# Supplementary Note: Stepwise Redesign of a Nanobody Against a Molybdate Transport Regulator

The target was the molybdate transport system regulatory protein from an alphaproteobacterium, possibly a single domain of it. The binder was a nanobody of 112 residues, numbered sequentially along the chain. All structures here were modelled, and every binding effect was a prediction read from those modelled interfaces, not a measurement.

Target sequence: MANSKTAAAPHSAAPSPARGVTRLTHNPAGPAGRLTIRVDLGSQGALGPGKVRLMELIAETGSISAAGRAMEMSYRRAWLLIDSLNRAFRTPVVATQHGGSRGGGAVLTPLGQDLVARYRRLERNAHKAVADDLDAFAEALAAD

Starting binder sequence: EVQLVESGGGLVQAGGSLRLSCVASGITVSSSMLAWYRQPPGNERDWVATIFDDDIEYADSVKGRFTVSRDNAKNTLYLQMNSLEPEDTATYYCWDFEDEIWGQGTLVTVSS

In silico complex, binder last:
């Protein structure tokens, strides 16, 4: 039984994550008792932790490409998500900047900054409001 | 409530084919960024493919052998796996980017 994949390139060529941000290789059994919050936008889709984290990374890195790498996604996937965000609202959420002291890149607009801030605030408030219930759920779970 | 339920896994001989399904509820498959991942025994979860709008990307290891499609009327994502190899043995998961929700997984075993 010959294995045609034994000559695969060395995996050590893959770079380490630059900043220790989100990775796509998440364990499906994440911490019990965590809320995941989705804000439905009707025909415009939804705002949840996925696009909010992408926006935060754009703010931190100044680059769609770098934000995508931090989430282990291609530039094209990151760009498509941002394009969908910019179409969902009356004004853009992410803007590309013409070069400056740091060259060209991407930033959150005032609306984008506001959306991230409001989303993270609602997330914190919801968690505080139900923390005892979440603890009770976690304590009732079956052991591994 | 967002749910993803994978099915279609099983035992298959090398060179064979399987089609996996991921039935979604609480989201609309046609407007979501969804992905297939797999976790080989004793290893970390690996990306397989992602679909968003009409754009599909594949990992190099499966390109040309695996095909993603969807049926919007059934709100279902598919993974057609052809020319299967023992290295494709894994639990396959459907993943929703926006909500960070995983399905329960479906086991695919490829025997030599």
């Amino acid at each position: 039984m010959a294995n045609s994949k034994t000559a695969a390139a060395p995996h050590s060529a893959a770079p380490s994550p630059a900043r220790g941000v989100t990775r796509l290789t998440h364990n499906p059994a994440g911490p019990a008792g965590r809320l995941t919050i989705r804000v439905d936008l009707g025909s415009q889709g939804a705002l949840g932790p996925g696009k909010v984290r992408l926006m935060e990374l754009i703010a931190e890195t100044g680059s769609i490409s770098a934000a995508g790498r931090a989430m282990e996604m291609s530039y094209r996937r990151a760009w498509l998500l941002i394009d969908s965000l910019n179409r969902a609202f009356r004004t853009p959420v992410v803007a590309t900047q013409h070069g400056g002291s740091r060259g060209g890149g991407a930033v959150l607009t005032p609306l984008g900054q506001d959306l991230v801030a409001r989303y993270r605030r609602l997330e914190r408030n919801a968690h505080k409001a139900v923390a005892d219930d979440l603890d009770a759920f976690a304590e009732a779970l079956a052991a591994d | 409530e967002v749910q993803l339920v994978e099915s279609g896994g099983g035992l298959v001989q090398a060179g064979g084919s399987l089609r996996l399904s991921c039935v979604a509820s609480g989201i609309t498959v046609s407007s979501s960024m969804l992905a297939w991942y797999r976790q080989p025994p004793g290893n970390e979860r690996d990306w397989v493919a992602t679909i968003f709008d009409d754009d599909i990307e594949y990992a190099d290891s499966v390109k040309g052998r695996f095909t993603v499609s969807r049926d919007n009327a059934k709100n279902t994502l598919y993974l057609q796996m052809n020319s299967l190899e023992p290295e494709d043995t894994a639990t396959y998961y459907c993943w929703d980017f926006e909500d960070e929700i995983w399905g329960q997984g479906t086991l695919v075993t490829v025997s030599s």

The modelled starting binder sat on a surface rich in arginine, with greasy patches between the charges. In CDR1, M33 lay against the target's R77 and L81. In CDR2, T50 hydrogen-bonded to R77, F52 covered L80, L81 and S84, D55 formed a salt bridge with R76, and E57 paired with R77 and hydrogen-bonded to S74. In CDR3, F97 nestled among G50, K51, M71, M73 and L81. E98 formed a salt bridge with K51 and hydrogen-bonded to the backbone of G48 and K51, while D99 paired with R38 and E100 with R34. The framework residues W47 and W102 touched R77 and P28.

Each round's edits were made on the reference, meaning the best design so far by prediction. The starting binder was the first reference.

## 1. E100W

Binding affinity following E100W was predicted to be higher, and the edit was carried forward. Position 100 is in CDR3. E100 had formed a salt bridge with the target's R34 and touched P49. W100 gave up that charge pairing and rested on V21, L24 and M71 instead, with the whole binder settling into a somewhat different pose. A likely reason is that a large aromatic ring buried more nonpolar surface here than the acid could.

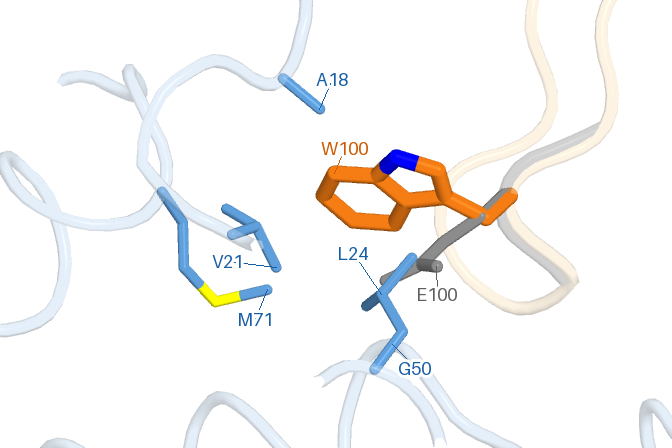
Close-up of E100W, with the old side chain in gray, the new one in orange and the target's A18, V21, L24, G50 and M71 in blue. Only one of the repeated predictions is pictured each time, with dashes for its possible hydrogen bonds; some don't hold up in repeat predictions, and the text doesn't count them.

## 2. M33D

The second round looked at M33D, in CDR1, and the predicted call was reduced binding, so the reference stayed as it was. M33 had lain against the target's R77 and L81. D33 kept L81 and added a salt bridge with R77, which looks attractive in isolation. In the shifted pose, however, the binder's E57 lost its own salt bridge with R77, and D53 lost one with R87. The new charge pair probably did not repay those losses.

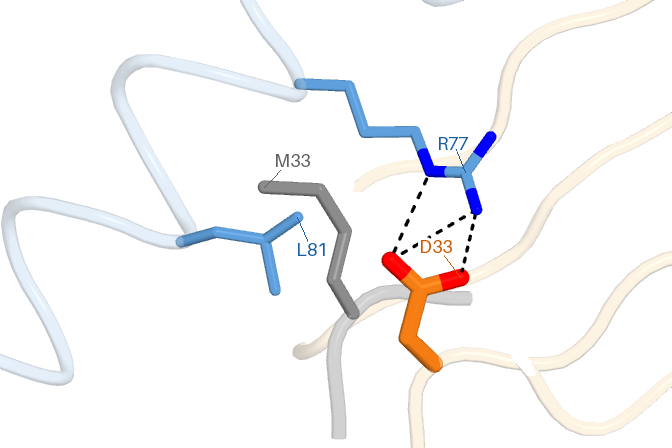
Close-up of M33D, with the target's R77 and L81.

## 3. F52Y and E98F

F52Y and E98F were evaluated together, and this binder was predicted to bind far more weakly than the reference, which was kept. In CDR2, F52 had covered the target's L80, L81 and S84. In CDR3, E98 had held K51 through a salt bridge and the backbone of G48 and K51 through hydrogen bonds. The model could not place the new binder reliably, so no replacement contacts can be described. Phenylalanine has no charge to offer K51, which may have contributed, but the two edits were not separated.

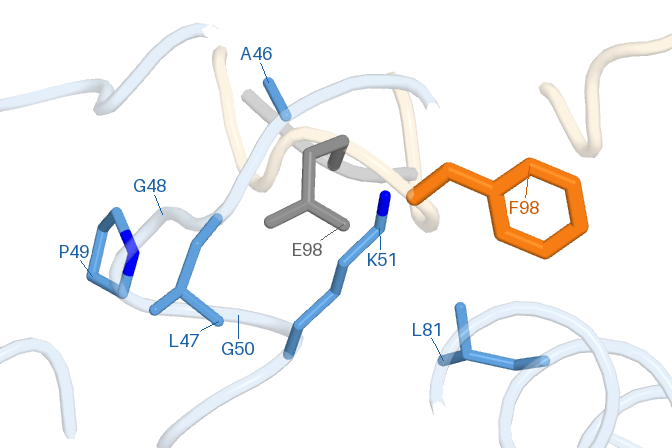
Close-up of E98F, with the target's A46, L47, G48, P49, G50, K51 and L81.

## 4. S31I and D55L

In this round S31I and D55L were evaluated, and the resulting binder was predicted to be a tighter binder of the target than the reference. Both edits were carried forward. S31, in CDR1, had made no steady contact, and I31 only grazed the target's G42, S43 and G45. D55, in CDR2, had formed a salt bridge with R76 and touched L80. L55 lost that bridge but lay along R76, R77 and L80. Elsewhere, E98 now reached A46 and L47, while the salt bridge between D53 and R87 disappeared. Leucine's nonpolar contact may have outweighed the lost charge pair, though the pair of edits shares the credit.

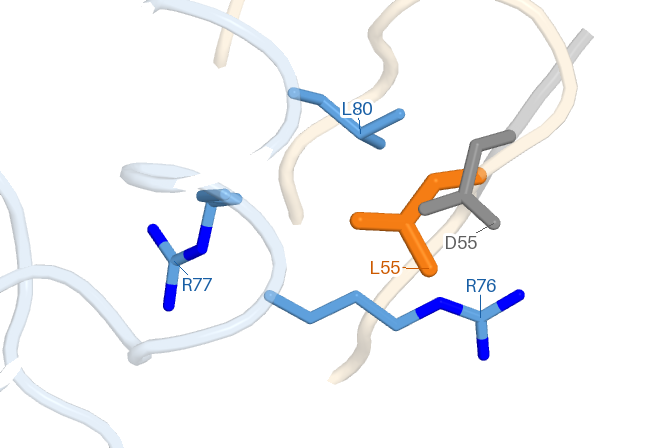
Close-up of D55L, with the target's R76, R77 and L80.

## 5. E57G and W95R

Introduced into this binder together, E57G and W95R were predicted to be a severe setback for binding, and neither was kept. E57, in CDR2, had formed a salt bridge with the target's R77 and a hydrogen bond to S74. Glycine has no side chain with which to do either. W95, in CDR3, had made no steady contact with the target, so its replacement by arginine is harder to interpret. The modelled placement was unreliable, and the share of each edit remains unknown.

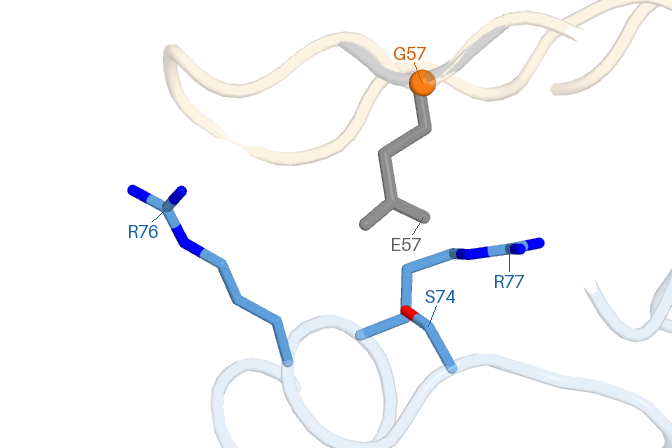
Close-up of E57G, with the variant laid onto the earlier design's pose and the target's S74, R76 and R77 shown.

## 6. M33D, T50N and D53E

Binding affinity following M33D, T50N and D53E was predicted to be higher, and all three edits joined the reference. D33 again paired with the target's R77 and touched L81. In CDR2, T50 had hydrogen-bonded to R77, whereas N50 only lay against it. D53 had made no steady contact in the reference, but E53 formed a salt bridge with R87 and touched L80. E57 again lost its salt bridge with R77 but kept its hydrogen bond to S74. W100 moved off L24 and onto P49 and R53.

M33D had been unfavorable alone in an earlier reference, so its value appears to depend on its surroundings. The longer acid at 53, reaching R87, may have helped, but no single edit can be credited.

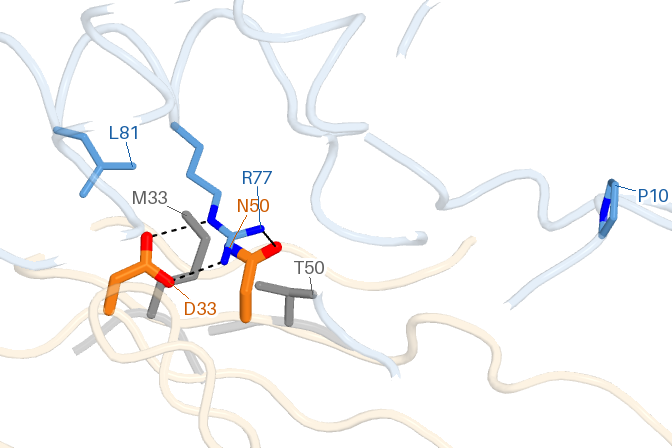
Close-up of M33D and T50N, with the target's P10, R77 and L81.

## 7. A59I and D99N

The next pair looked at was A59I and D99N, and the predicted call was a large reduction in binding. The reference was unchanged. A59, in CDR2, had no steady contact with the target, and neither did I59. D99, in CDR3, had formed a salt bridge with R38. N99 came only lightly near T36, R38 and P49. Asparagine is close to aspartate in size but carries no charge, so the lost pairing with R38 is a plausible cause, although A59I was not tested apart from it.

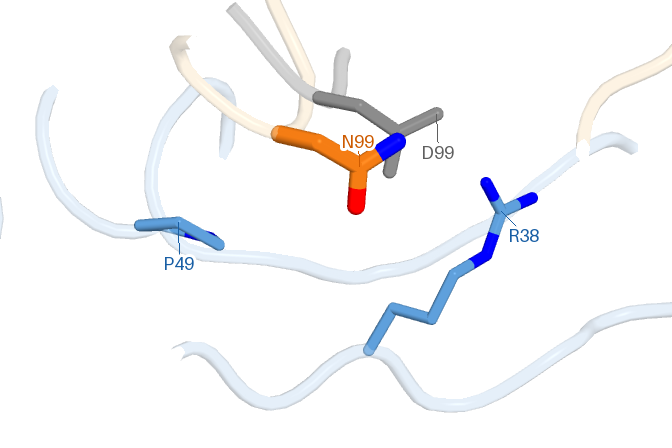
Close-up of D99N, with the target's R38 and P49.

## 8. F52Y and E53I

F52Y and E53I were evaluated together in CDR2, and this binder was predicted to bind more weakly than the reference, which stood. F52 had covered the target's L80, L81 and S84, and Y52 kept the two leucines but not S84. E53 had paired with R87 and touched L80, while I53 held nothing steadily. F97 also lost its contact with K51 as the pose moved. Isoleucine cannot form a salt bridge with R87, which may explain part of the decline.

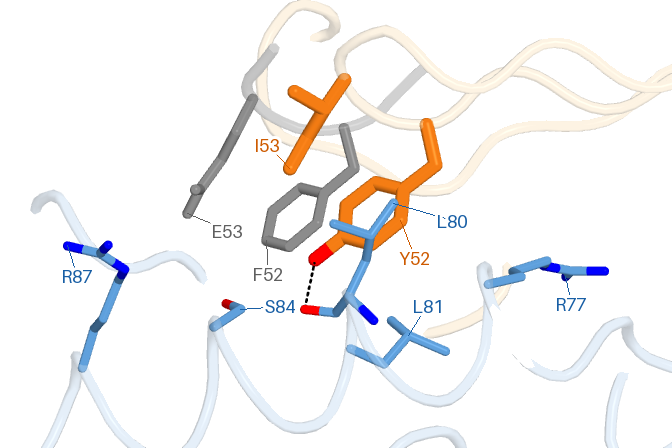
Close-up of F52Y and E53I, with the target's R77, L80, L81, S84 and R87.

## 9. I27G and E53Y

Here I27G and E53Y were evaluated, and the resulting binder was predicted to be a far looser binder of the target than the reference. Neither edit was retained. I27, in CDR1, had made only slight contact with the target's R38. E53 had bridged to R87 and touched L80. No dependable pose emerged for the variant, so its new contacts are unknown. Tyrosine, like isoleucine before it, lacks the negative charge that paired with R87, but the effect of I27G could not be separated.

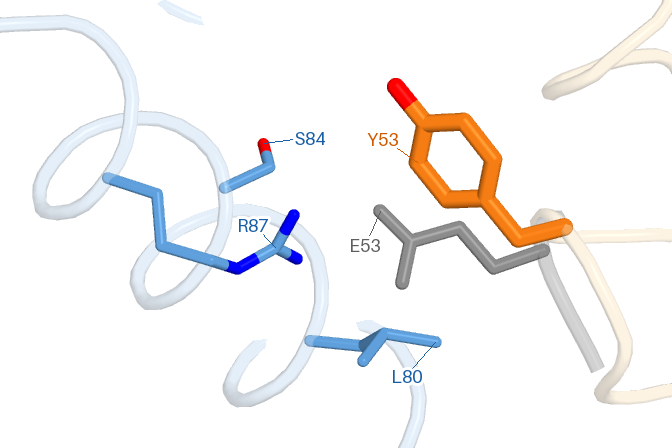
Close-up of E53Y, with the variant laid onto the earlier design's pose and the target's L80, S84 and R87 shown.

## 10. D33Y

Introduced into this binder alone, D33Y was predicted to be a setback for binding, and D33 was kept. The aspartate had formed a salt bridge with the target's R77 and touched L81. Y33 lay against both residues but lost the charge pairing. As the pose shifted, the backbones of F52 and L55 gained hydrogen bonds to R77, while N50 left R77 and W100 left P49 and R53. The new contacts apparently did not make up for the lost ones.

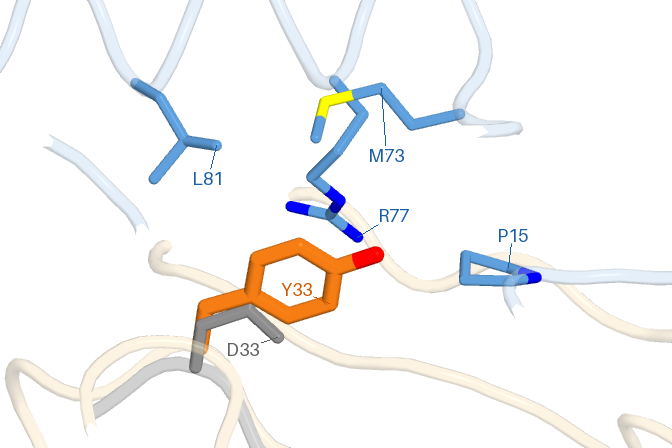
Close-up of D33Y, with the target's P15, M73, R77 and L81.

## 11. E98D

Binding affinity following E98D was predicted to be lower, and the reference kept E98. This CDR3 glutamate had formed a salt bridge with the target's K51, hydrogen-bonded to the backbone of G48 and K51, and lain against A46, L47, G48, G50 and K51. D98 retained the backbone hydrogen bonds but lost the salt bridge and the contacts with A46, L47 and G50. Charge was conserved, so the shorter side chain is the likely problem.

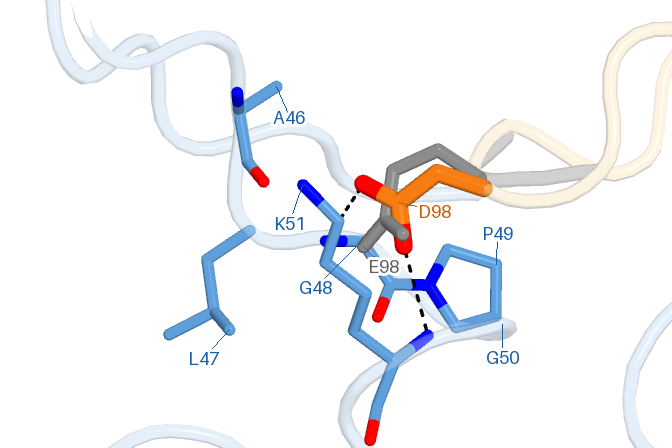
Close-up of E98D, with the target's A46, L47, G48, P49, G50 and K51.

## 12. I31Q

This round looked at I31Q, in CDR1, and the predicted call was that it did next to nothing to binding. The reference retained I31. The isoleucine had only grazed the target's G42, S43 and G45, and Q31 touched S43 just as lightly. With so little contact in either case, the side chain at 31 probably matters little, even when it changes from nonpolar to polar.

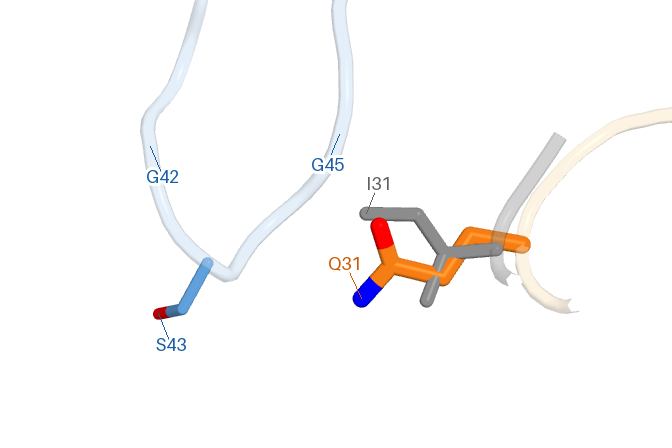
Close-up of I31Q, with the target's G42, S43 and G45.

## 13. I31S, L55Y and E57S

I31S, L55Y and E57S were evaluated together, and this binder was predicted to bind far more weakly than the reference, which remained in place. S31 made no steady contact. Y55 kept L55's contacts with the target's R76, R77 and L80 and added a hydrogen bond to S74. That was the residue E57 had been holding, and S57 held nothing. D54 gained a salt bridge with R76, but F52 lost S84 and E53 lost L80. The listed contacts do not fully account for so large a drop, and the three edits cannot be told apart.

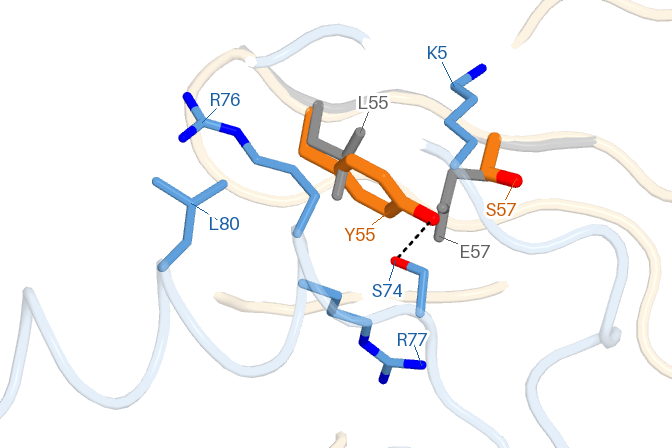
Close-up of L55Y and E57S, with the old binder laid onto the new pose and the target's K5, S74, R76, R77 and L80 shown.

## 14. D33V, N50E and F97Y

D33V, N50E and F97Y were evaluated next, and the resulting binder was predicted to be a far looser binder of the target than the reference. None was adopted. D33 had paired with the target's R77, N50 had lain against the same arginine, and F97 had filled a pocket formed by G50, K51, M71, M73 and L81. The variant had no reliable modelled placement. Valine cannot pair with R77, and tyrosine brings a polar hydroxyl to a largely nonpolar pocket. Either could have hurt, but the combination hides which did.

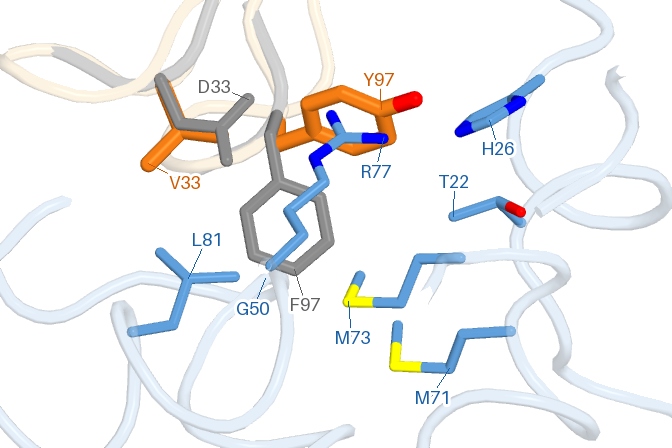
Close-up of F97Y and D33V, with the variant laid onto the earlier design's pose and the target's T22, H26, G50, M71, M73, R77 and L81 shown.

## 15. D33Q and W100M

Introduced together, D33Q and W100M were predicted to be a severe setback for binding, and both were dropped. Q33 replaced the salt bridge to the target's R77 with a hydrogen bond and lost L81. W100 had spread over T25, P49, G50 and R53, whereas M100 kept only P49. Methionine is smaller and lacks the aromatic ring, consistent with the reduced coverage, though D33Q may share the blame.

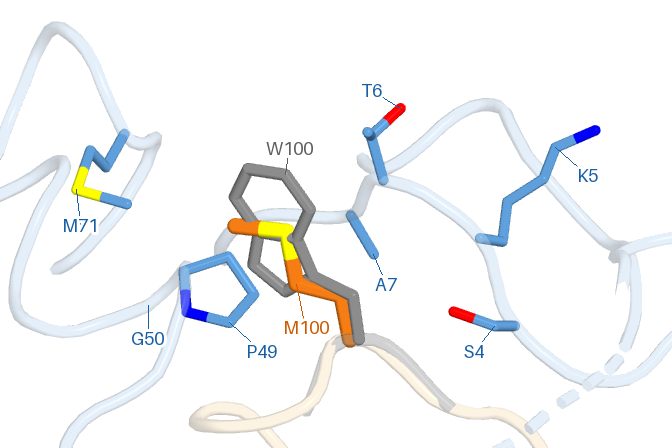
Close-up of W100M, with the old binder laid onto the new pose and the target's S4, K5, T6, A7, P49, G50 and M71 shown.

## 16. L55F, F97Y and D99Y

Binding affinity following L55F, F97Y and D99Y was predicted to be much lower, and the reference was left alone. L55 had lain along the target's R76, R77 and L80, F97 had filled its pocket around M71 and M73, and D99 had paired with R38. The new pose could not be trusted, so the fate of these contacts is unclear. Tyrosine at 99 removes the negative charge facing R38, one plausible cause among three edits.

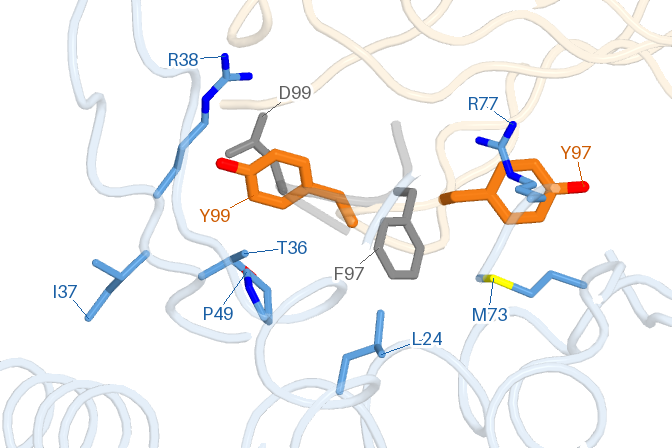
Close-up of F97Y and D99Y, with the target's L24, T36, I37, R38, P49, M73 and R77.

## 17. N50G and D99N

This round looked at N50G and D99N, and the predicted call was a large reduction in binding. Both original residues stayed. N50 had lain against the target's R77, and glycine offers no side chain to do so. D99N again removed the charge that paired with R38. The model found no settled pose, and the two effects remain entangled.

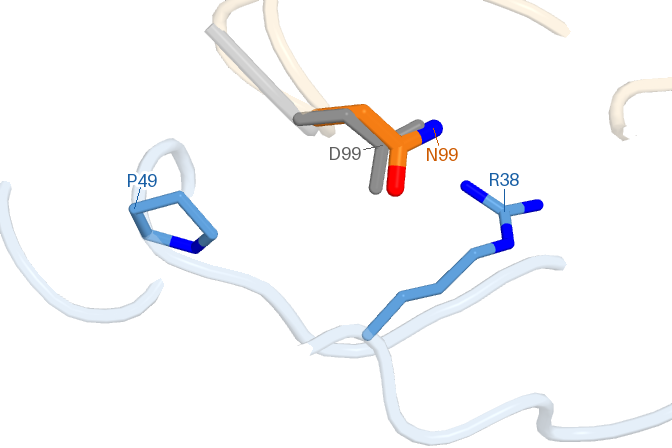
Close-up of D99N, with the variant laid onto the earlier design's pose and the target's R38 and P49 shown.

## 18. F52M

F52M was evaluated alone, and this binder was predicted to bind far more weakly than the reference, which kept F52. The phenylalanine had covered the target's L80, L81 and S84. M52 still touched both leucines but lost S84. W100 shifted from R53 toward V21 and L24, and V2 gained contact with R38. The loss of the aromatic ring is a possible cause, but the modest contact changes do not explain the size of the drop.

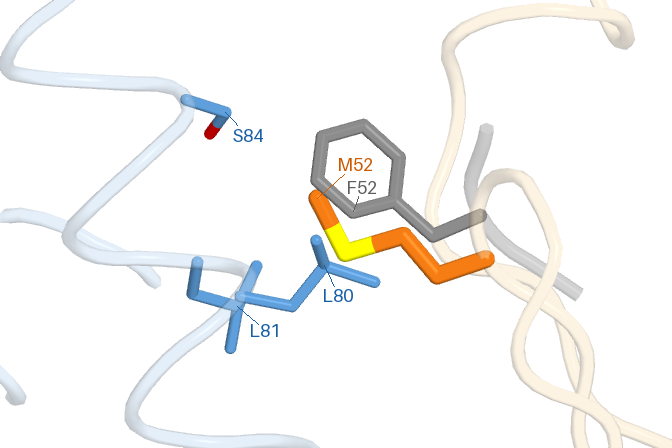
Close-up of F52M, with the target's L80, L81 and S84.

## The final design

The best design by prediction was the reference that emerged from round 6, carrying S31I, M33D, T50N, D53E, D55L and E100W. It was predicted to bind far better than the starting binder, and its modelled interface was confident.

Final binder sequence: EVQLVESGGGLVQAGGSLRLSCVASGITVSISDLAWYRQPPGNERDWVANIFEDLIEYADSVKGRFTVSRDNAKNTLYLQMNSLEPEDTATYYCWDFEDWIWGQGTLVTVSS

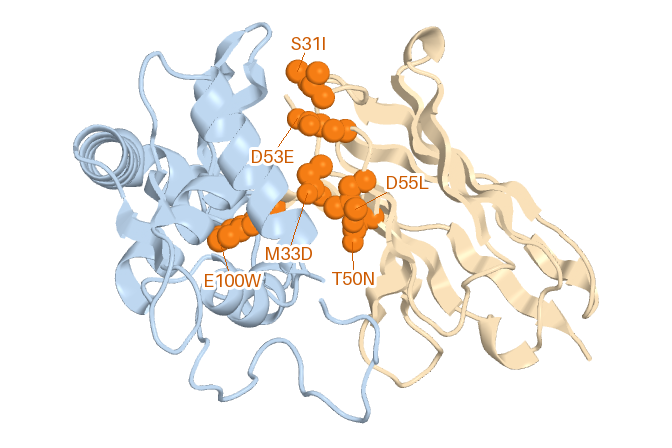
The whole final complex, with the target in pale blue, the binder in pale orange and the side chains that differ from the start as orange spheres.

## What this target wants from a binder

The predictions favor a binder that places acids opposite the target's basic residues and nonpolar side chains between them. In CDR3, D99 faces R38, and every variant without that acid was predicted to fare far worse, though always alongside another edit. E98 serves K51 and the nearby backbone. Shortening it to aspartate was unfavorable on its own, so both charge and length seem to matter. F97 suits the pocket around M71, M73 and L81, and tyrosine there appeared only in failing combinations. At 100, tryptophan was favored over glutamate in a direct test, and methionine did poorly in company.

In CDR2, the predictions favor phenylalanine at 52, over L80 and L81, and warn clearly against methionine. Glutamate at 53 can reach R87, while uncharged replacements fell short in combinations. Leucine at 55 suits the stretch along R76, R77 and L80, and E57 is best left to hold S74. Asparagine at 50 was accepted beside R77, but its own contribution is unproven.

Position 33 calls for care. Aspartate was unfavorable alone early on, yet it belonged to a favored trio, and replacing it with tyrosine later was unfavorable. Position 31 appears tolerant. The main things to avoid are removing the acids that face R38, K51 and R87, and trimming the aromatic residues at 52 and 100.